# Fitting a nanobody to an acidic helix and a strand edge

An acidic surface is costly to cover, because its carboxylates give up water and need new partners. This site on the Halobacterial output domain-containing protein from a Chloroflexota bacterium combined an aspartate-rich helix with a partly hydrophobic loop and an exposed strand edge. Every structure and binding outcome described here came from computation rather than experiment.

Target sequence: MFHYERESRTTHSECYVVENESGSRARVDLHYASPLVYATLCVPESWAEEDVQDVIADVDDRYALTADPLRDDLIVTVWRGQEVGVYSQEDGGADD

Starting nanobody: QVQLVESGGGLVQAGGSLRLSCAASGATDNLQSMTWFRQAPGKEREFVAAVNRSGDSATYLPSVKGRFTISRDNAKNTVYLQMSSLKPEDTAVYYCGGRVLDLGERIRIRQYWGQGTQVTVSS

Computed backbone of the complex, before any changes:
């Protein structure tokens, strides 16, 4: 069972944090470049290959399918790793 | 590689019900979500419903939510669309879709389509 939380959305992209039952976190970034959708998925080393495949299918079903239902393929690049930190060049956006 | 065959379409009166079926065959080992789309004459194909691999989660087009129910039988690799409270606006060719996880040179989810089945709702 995975929990999905949207971090951001633009006109052509979405970013999600994916959390398992243990609180372990992965990240998926989606880019809608019709007729294709590109996903980058970063998962912790501890996640089994089956979990990675489940997240890919979940992400397509939950988000990509309805965002671009007539797409040709969802193409997925998978990395293993952990978030090291969040670095920012700017404190507060123009719309604060 | 995956073949999808729809059945159950037909003519029905407004307010009536119809059940569509779609059987998947061939290389179905990595079959993930199954879907229904529809296309009315002169309109773009639109998403209707999807059900995940296990069958425990479904997503619907808002205009059909509460009237249509998608389900699947994984032993038969078959997806169903139970349509109730049908309206003339539901008239369309209904296409079954299957999404297959392909672990080849690049990981992708490929979209396969059936040939479609006609649903006509008379007023």
């Amino acid at each position: 069972m995975f929990h999905y939380e949207r971090e951001s959305r633009t006109t052509h992209s979405e970013c999600y944090v994916v959390e398992n039952e243990s609180g372990s976190r992965a990240r998926v970034d989606l880019h809608y470049a019709s007729p294709l959708v590109y996903a980058t998925l970063c998962v912790p080393e501890s996640w089994a290959e089956e979990d990675v495949q489940d997240v890919i299918a979940d992400v397509d079903d939950r988000y990509a399918l309805t965002a671009d239902p007539l797409r040709d393929d969802l193409i997925v690049t998978v990395w293993r790793g952990q978030e090291v930190g969040v670095y920012s060049q700017e404190d507060g956006g123009a719309d604060d | 590689q995956v073949q999808l065959v729809e059945s159950g379409g037909g003519l029905v009166q407004a307010g009536g019900s119809l059940r569509l079926s779609c059987a998947a065959s061939g290389a179905t080992d990595n079959l993930q979500s199954m879907t229904w789309f529809r296309q009315a004459p002169g309109k773009e194909r639109e998403f209707v419903a999807a059900v995940n691999r296990s069958g425990d989660s479904a997503t619907y087009l808002p205009s059909v939510k509460g009237r249509f129910t998608i389900s699947r039988d994984n032993a038969k690799n078959t997806v169903y669309l139970q349509m109730s409270s049908l309206k003339p606006e539901d008239t369309a060719v209904y296409y079954c879709g299957g999404r297959v996880l392909d672990l080849g040179e690049r990981i992708r989810i490929r979209q396969y389509w059936g040939q479609g089945t006609q649903v006509t709702v008379s007023s």

Numbering is sequential, without an antibody scheme, and residues are the binder's unless assigned to the target. Initially, CDR3 paired with the target strand, while framework residues covered target L65, P69 and L70. Each trial modified the best design so far.

## Trial 1: R108Q

R108 in CDR3 formed a salt bridge with target D73. The R108Q variant, modelled with the target, was seemingly a weaker binder and was dropped. Glutamine only grazed target D73, L74 and I75. Since R110 took over the salt bridge, the contacts did not clearly explain the decline.

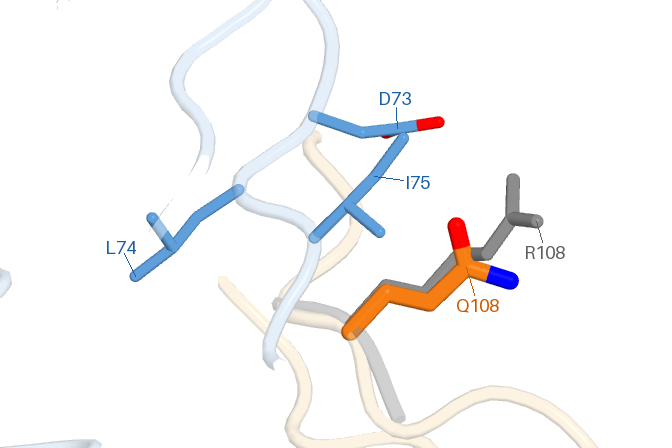
R108Q beside target D73, L74 and I75, with the old side chain gray, the new one orange and target residues blue. Each close-up shows one of several predicted models, with close polar atoms joined by dashes; the text goes by what most predictions agree on, which may be fewer bonds.

## Trial 2: R99P

R99 in CDR3 formed a salt bridge with target D60, hydrogen-bonded to the backbone of target P69 and lay against the like-charged target R71. With R99P, predicted binding came out far weaker, and arginine stayed. The variant could not be placed reliably. Proline could supply neither polar interaction and may also have distorted the loop's base.

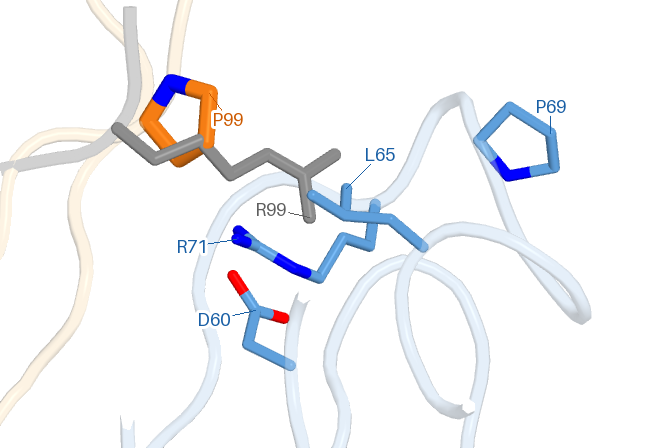
R99P with target D60, L65, P69 and R71.

## Trial 3: Q32R and S57W

Q32 in CDR1 rested against target A57, while S57 in CDR2 had no lasting contact. Together, Q32R and S57W seemed to help predicted binding, and both were carried forward.

R32 kept the old contact and added a salt bridge to target D54. W57 lay against target D61, while R99 stopped packing against target R71. Charge pairing and broader coverage of the helix were both plausible benefits, but neither was tested alone.

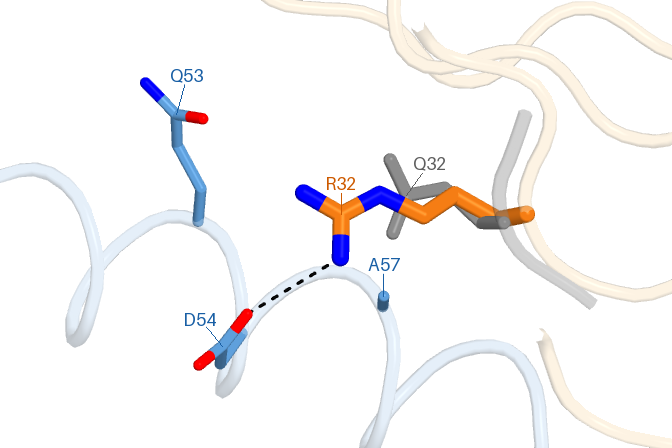
Q32R with target Q53, D54 and A57.

## Trial 4: L103F

L103 in CDR3 leaned against target Q53. The modelled L103F variant appeared to bind more weakly and was set aside. Phenylalanine touched the same residue and R99 gained packing against target D60, but Q111 lost a backbone hydrogen bond with target D72. The larger ring may have shifted the loop.

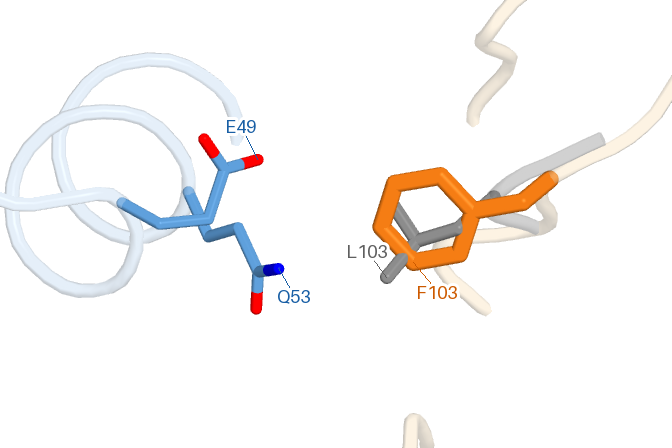
L103F with target E49 and Q53.

## Trial 5: R106H

R106 in CDR3 only brushed target I75 and T77. With R106H, computed binding came out about equal to that of the best design so far, which was retained. Histidine made no lasting contact, suggesting that this peripheral side chain contributed little.

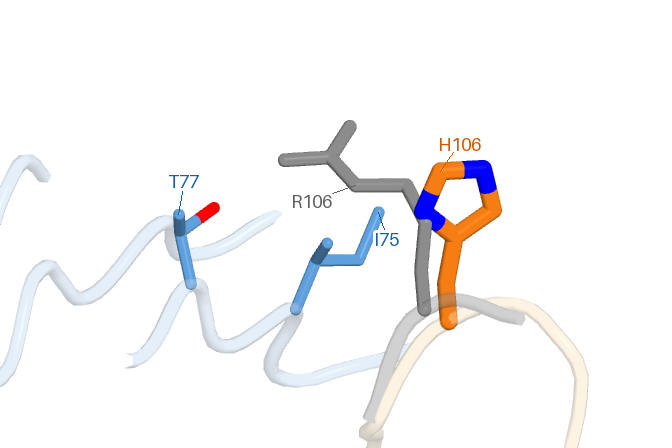
R106H with target I75 and T77.

## Trial 6: R108Y

R108 paired with target D73 and now also lay against target I75. R108Y seemed to strengthen predicted binding and was kept.

Tyrosine gave up the salt bridge and merely skimmed target D73, L74 and I75. Elsewhere, W57 reached target R62 and the I109 backbone hydrogen-bonded to target R71, although Q111 lost its backbone bond with target D72. The benefit may have come from a reseating of the binder, since the ring itself touched so little.

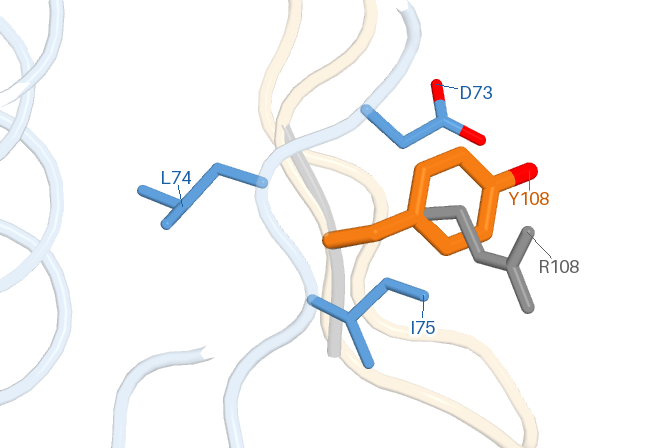
R108Y with target D73, L74 and I75.

## Trial 7: S33P and I109K

S33 in CDR1 hydrogen-bonded to target D61. I109 in CDR3 nestled against target I56, D60 and L74, with its backbone bonded to target R71 and L74. The variant carrying S33P and I109K was predicted to be a far weaker binder and was discarded.

No dependable arrangement of the complex emerged. Proline removed a hydroxyl, and lysine brought charge to a largely hydrophobic contact, so either could have been responsible.

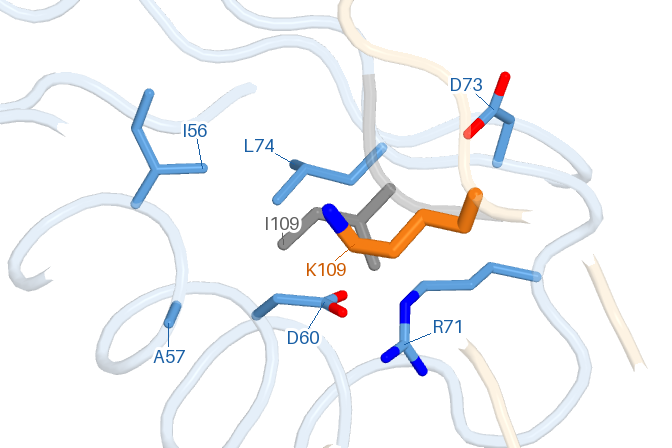
I109K with target I56, A57, D60, R71, D73 and L74.

## Trial 8: R99K and R106V

R99 held target D60 and the P69 backbone and touched target L65, while R106 grazed target I75. With R99K and R106V, predicted binding came out far weaker, and neither was kept.

V106 remained marginal. K99 preserved the salt bridge but lost the contacts with target P69 and L65, and I109, R110 and W113 each lost an interaction. Lysine's single amino group probably could not bridge partners as arginine's broad guanidinium did, though valine may have contributed.

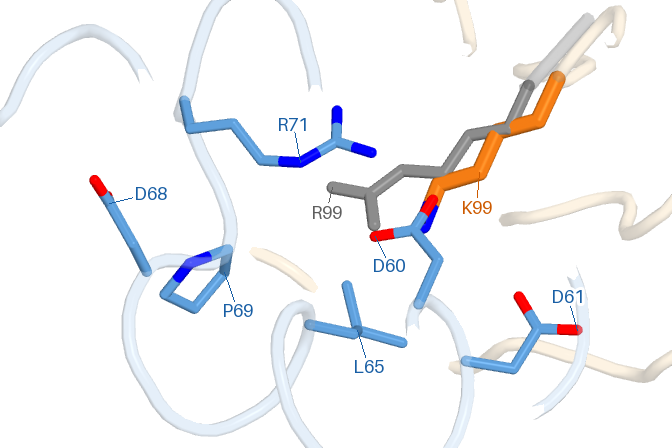
R99K with target D60, D61, L65, D68, P69 and R71.

## Trial 9: N52R and Y108M

N52 in CDR2 scarcely reached target D61, and Y108 skimmed the target strand. N52R with Y108M seemed to hurt predicted binding severely, and the pair was dropped.

R52 formed a salt bridge with target D58 but also approached the positive target R62, while M108 settled against target D73 and I75. Repulsion may have outweighed the new ion pair, although its effect could not be separated from the loss of tyrosine.

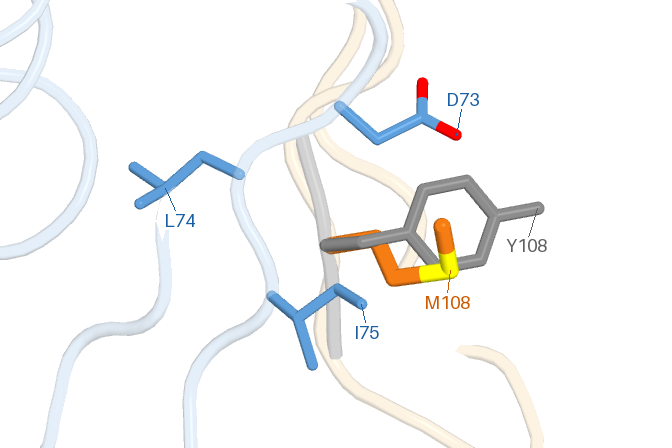
Y108M with target D73, L74 and I75.

## Trial 10: R32L and L101Y

R32 engaged target D54 and A57, and L101 in CDR3 touched target Q53. Modelled in the complex, the variant with R32L and L101Y appeared a far weaker binder and was not retained.

L32 lost the salt bridge and only grazed target A57. Y101 reached target Q53 and I56, but F47 and R99 lost their contacts with target P69, and L103 left target Q53. The missing charge, displacement by the bulky ring, or both could have caused the decline.

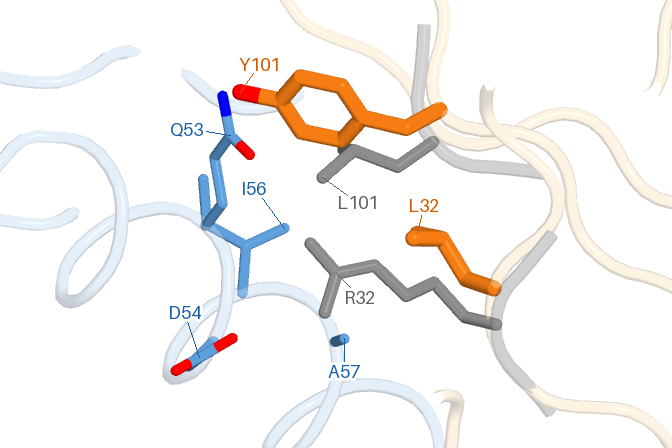
L101Y and R32L with target Q53, D54, I56 and A57.

## Trial 11: Y108F and I109Y

Y108 lay lightly along the target strand, while I109 fitted against target I56, D60 and L74. With Y108F and I109Y, computed binding came out far weaker, and both were discarded.

F108 rested on target I75. Y109 kept the backbone bonds and additionally reached target A57, but R99 lost touch with target L65, and W113 with target L70. Tyrosine at 109 may have propped the surfaces apart, though it was not tested alone.

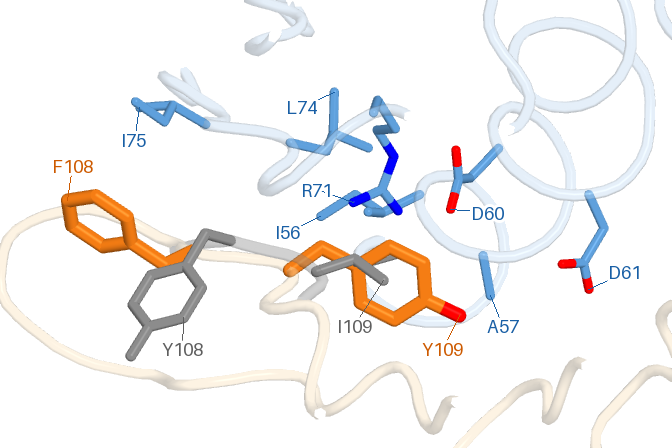
I109Y and Y108F with target I56, A57, D60, L74 and I75.

## Trial 12: R99I and L101S

R99 linked the target's helix and loop through target D60 and P69, and L101 covered target Q53. R99I with L101S seemed to weaken predicted binding greatly, and neither was carried forward.

The complex could not be modelled with confidence. Isoleucine lacked arginine's charge and hydrogen-bond donors, a likely cost given the other replacements at 99, but serine also removed packing surface.

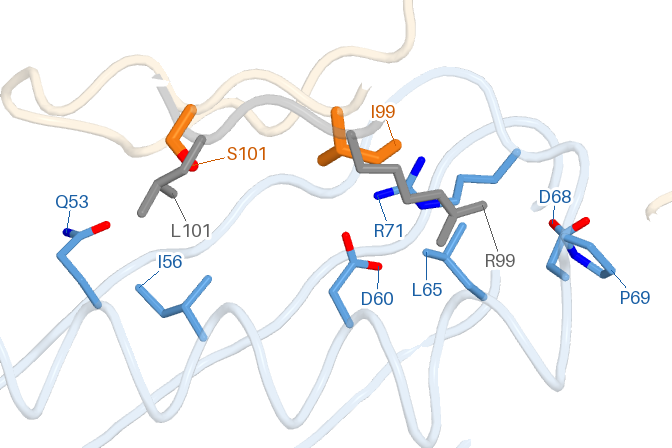
R99I and L101S with target Q53, I56, D60, L65, P69 and R71.

## Trial 13: R110H

R110 in CDR3 lay against target D73 and formed a salt bridge with it. The modelled R110H variant was seemingly a far weaker binder, so arginine stayed. Histidine, shorter and usually neutral, offered only a hydrogen bond. With R108 already gone, the replacement probably deprived that aspartate of its remaining charged partner.

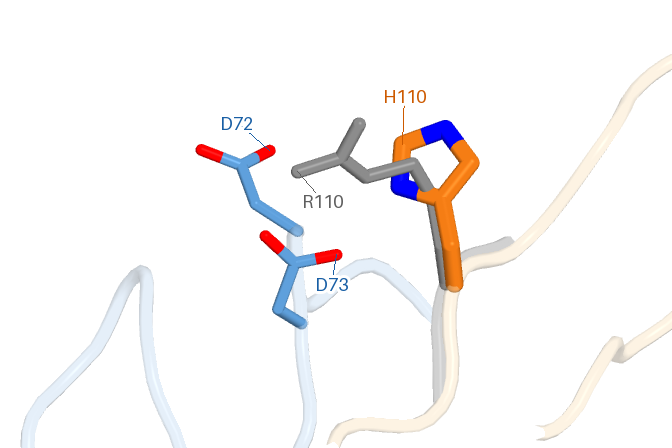
R110H with target D72 and D73.

## Trial 14: V100I

V100 in CDR3 had no persistent contact with the target. With V100I, predicted binding came out about the same, and valine was retained. Isoleucine likewise found no partner, so its extra carbon presumably added nothing to the interface.

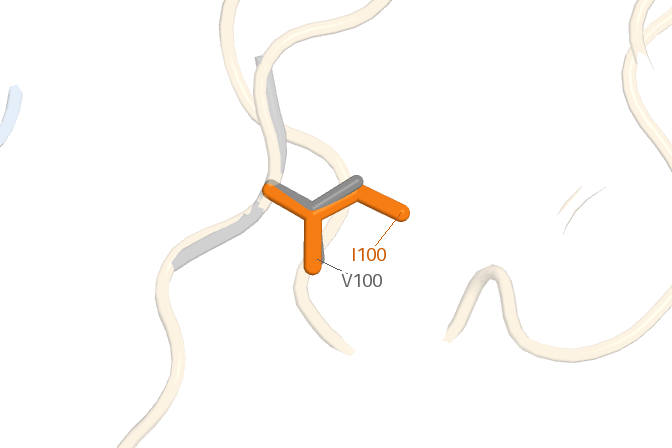
V100I, with no target residue near enough to be drawn.

## Trial 15: D29N

D29 in CDR1 made no lasting contact. D29N seemed neutral for predicted binding and was not adopted. Asparagine also stayed clear of the target, and the charge it removed was probably too distant from the acidic surface to matter.

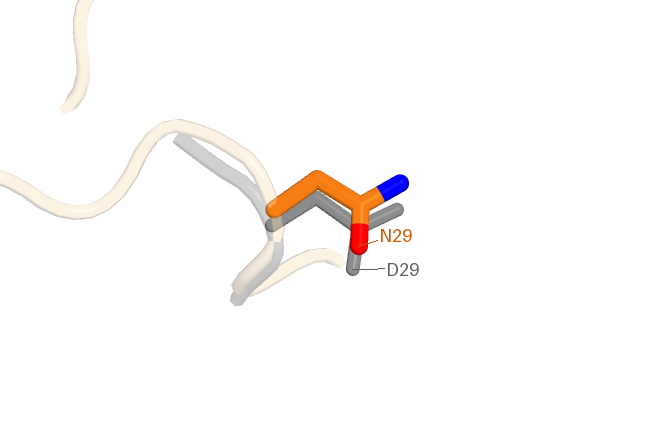
D29N, with no target residue close enough to show.

## Trial 16: Y108N and I109M

Y108 skimmed the target strand, and I109 sat against target I56, D60 and L74. The modelled variant with Y108N and I109M appeared no different as a binder, leaving the best design so far unchanged.

N108 touched the strand just as lightly. M109 kept both backbone bonds and lay against target A57 and L74. R32 gained a hydrogen bond to target Q53, while R99 and R110 lost some packing. Flexible, hydrophobic methionine plausibly stood in for isoleucine, although the two replacements could have offset each other.

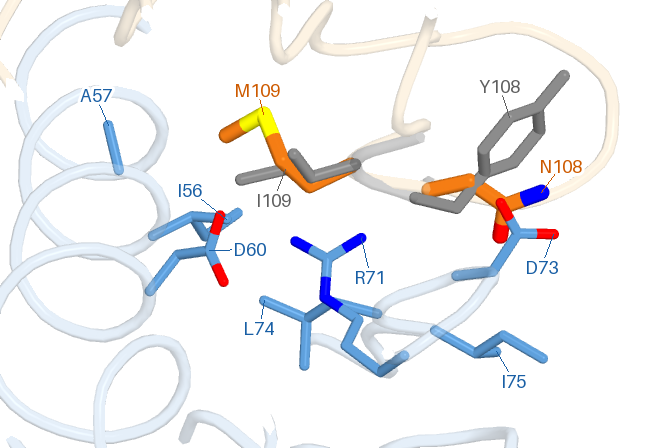
I109M and Y108N with target I56, A57, D60, D73, L74 and I75.

## Trial 17: A58T and D102Y

Neither A58 in CDR2 nor D102 in CDR3 consistently touched the target. With A58T and D102Y, predicted binding came out stronger than for the best design so far, and both were kept.

Neither new residue made a lasting contact, so direct interactions did not explain the gain. Altered loop shape or reduced negative charge were possibilities, although removing a charge at 29 had made no evident difference.

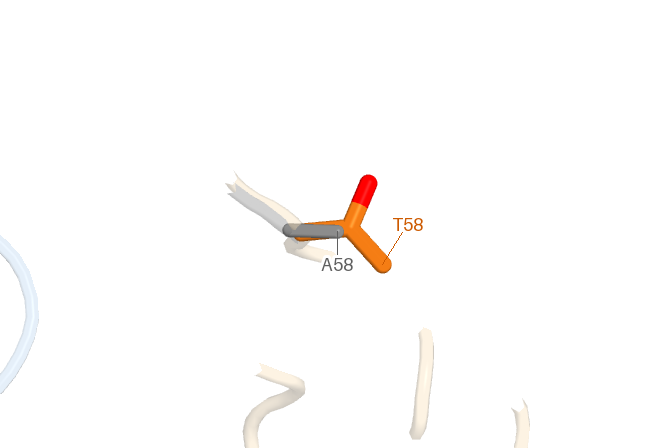
A58T, with no target residue near enough to be drawn.

## What this target wants from a binder

The best design overall came from trial 17 and carried Q32R, S57W, A58T, D102Y and R108Y. It was predicted to bind far better than the starting nanobody, and its interface was modelled with confidence.

Final sequence: QVQLVESGGGLVQAGGSLRLSCAASGATDNLRSMTWFRQAPGKEREFVAAVNRSGDWTTYLPSVKGRFTISRDNAKNTVYLQMSSLKPEDTAVYYCGGRVLYLGERIYIRQYWGQGTQVTVSS

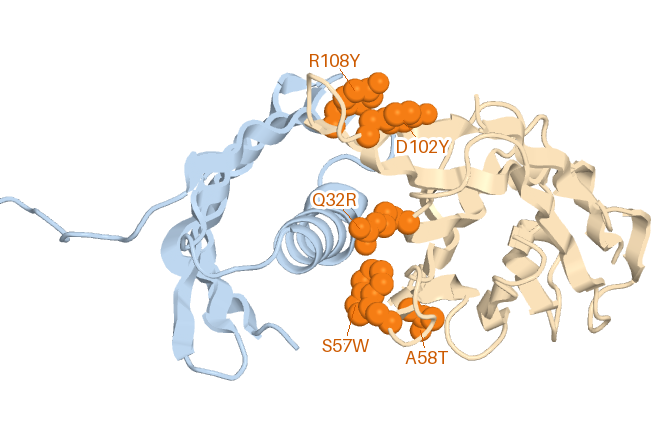
The final complex, with the target pale blue, the binder pale orange and side chains that differ from the start as orange spheres.

The predictions favored arginines placed against particular aspartates: R99 at target D60, R110 at target D73 and, on evidence from paired replacements only, R32 at target D54. Along the helix, the preferred design also offered the S33 hydroxyl to target D61 and laid the W57 ring over target D61 and R62.

At the strand, they favored backbone pairing of I107 and I109 with target V76 and L74, with a medium-sized hydrophobic side chain at 109. Position 108 did not need a charge, and tyrosine served well there. Leucines at 101 and 103 covered target Q53. Framework residues F37, R45, F47 and W113 covered target L65, P69 and L70, but were never varied.

The predictions argued against replacing R99 or R110 and against phenylalanine at 103. Less certainly, because these came in pairs, they disfavored lysine or tyrosine at 109, tyrosine at 101, proline at 33 and arginine at 52 beside target R62. Added contacts did not ensure stronger predicted binding, particularly when existing ones were lost elsewhere.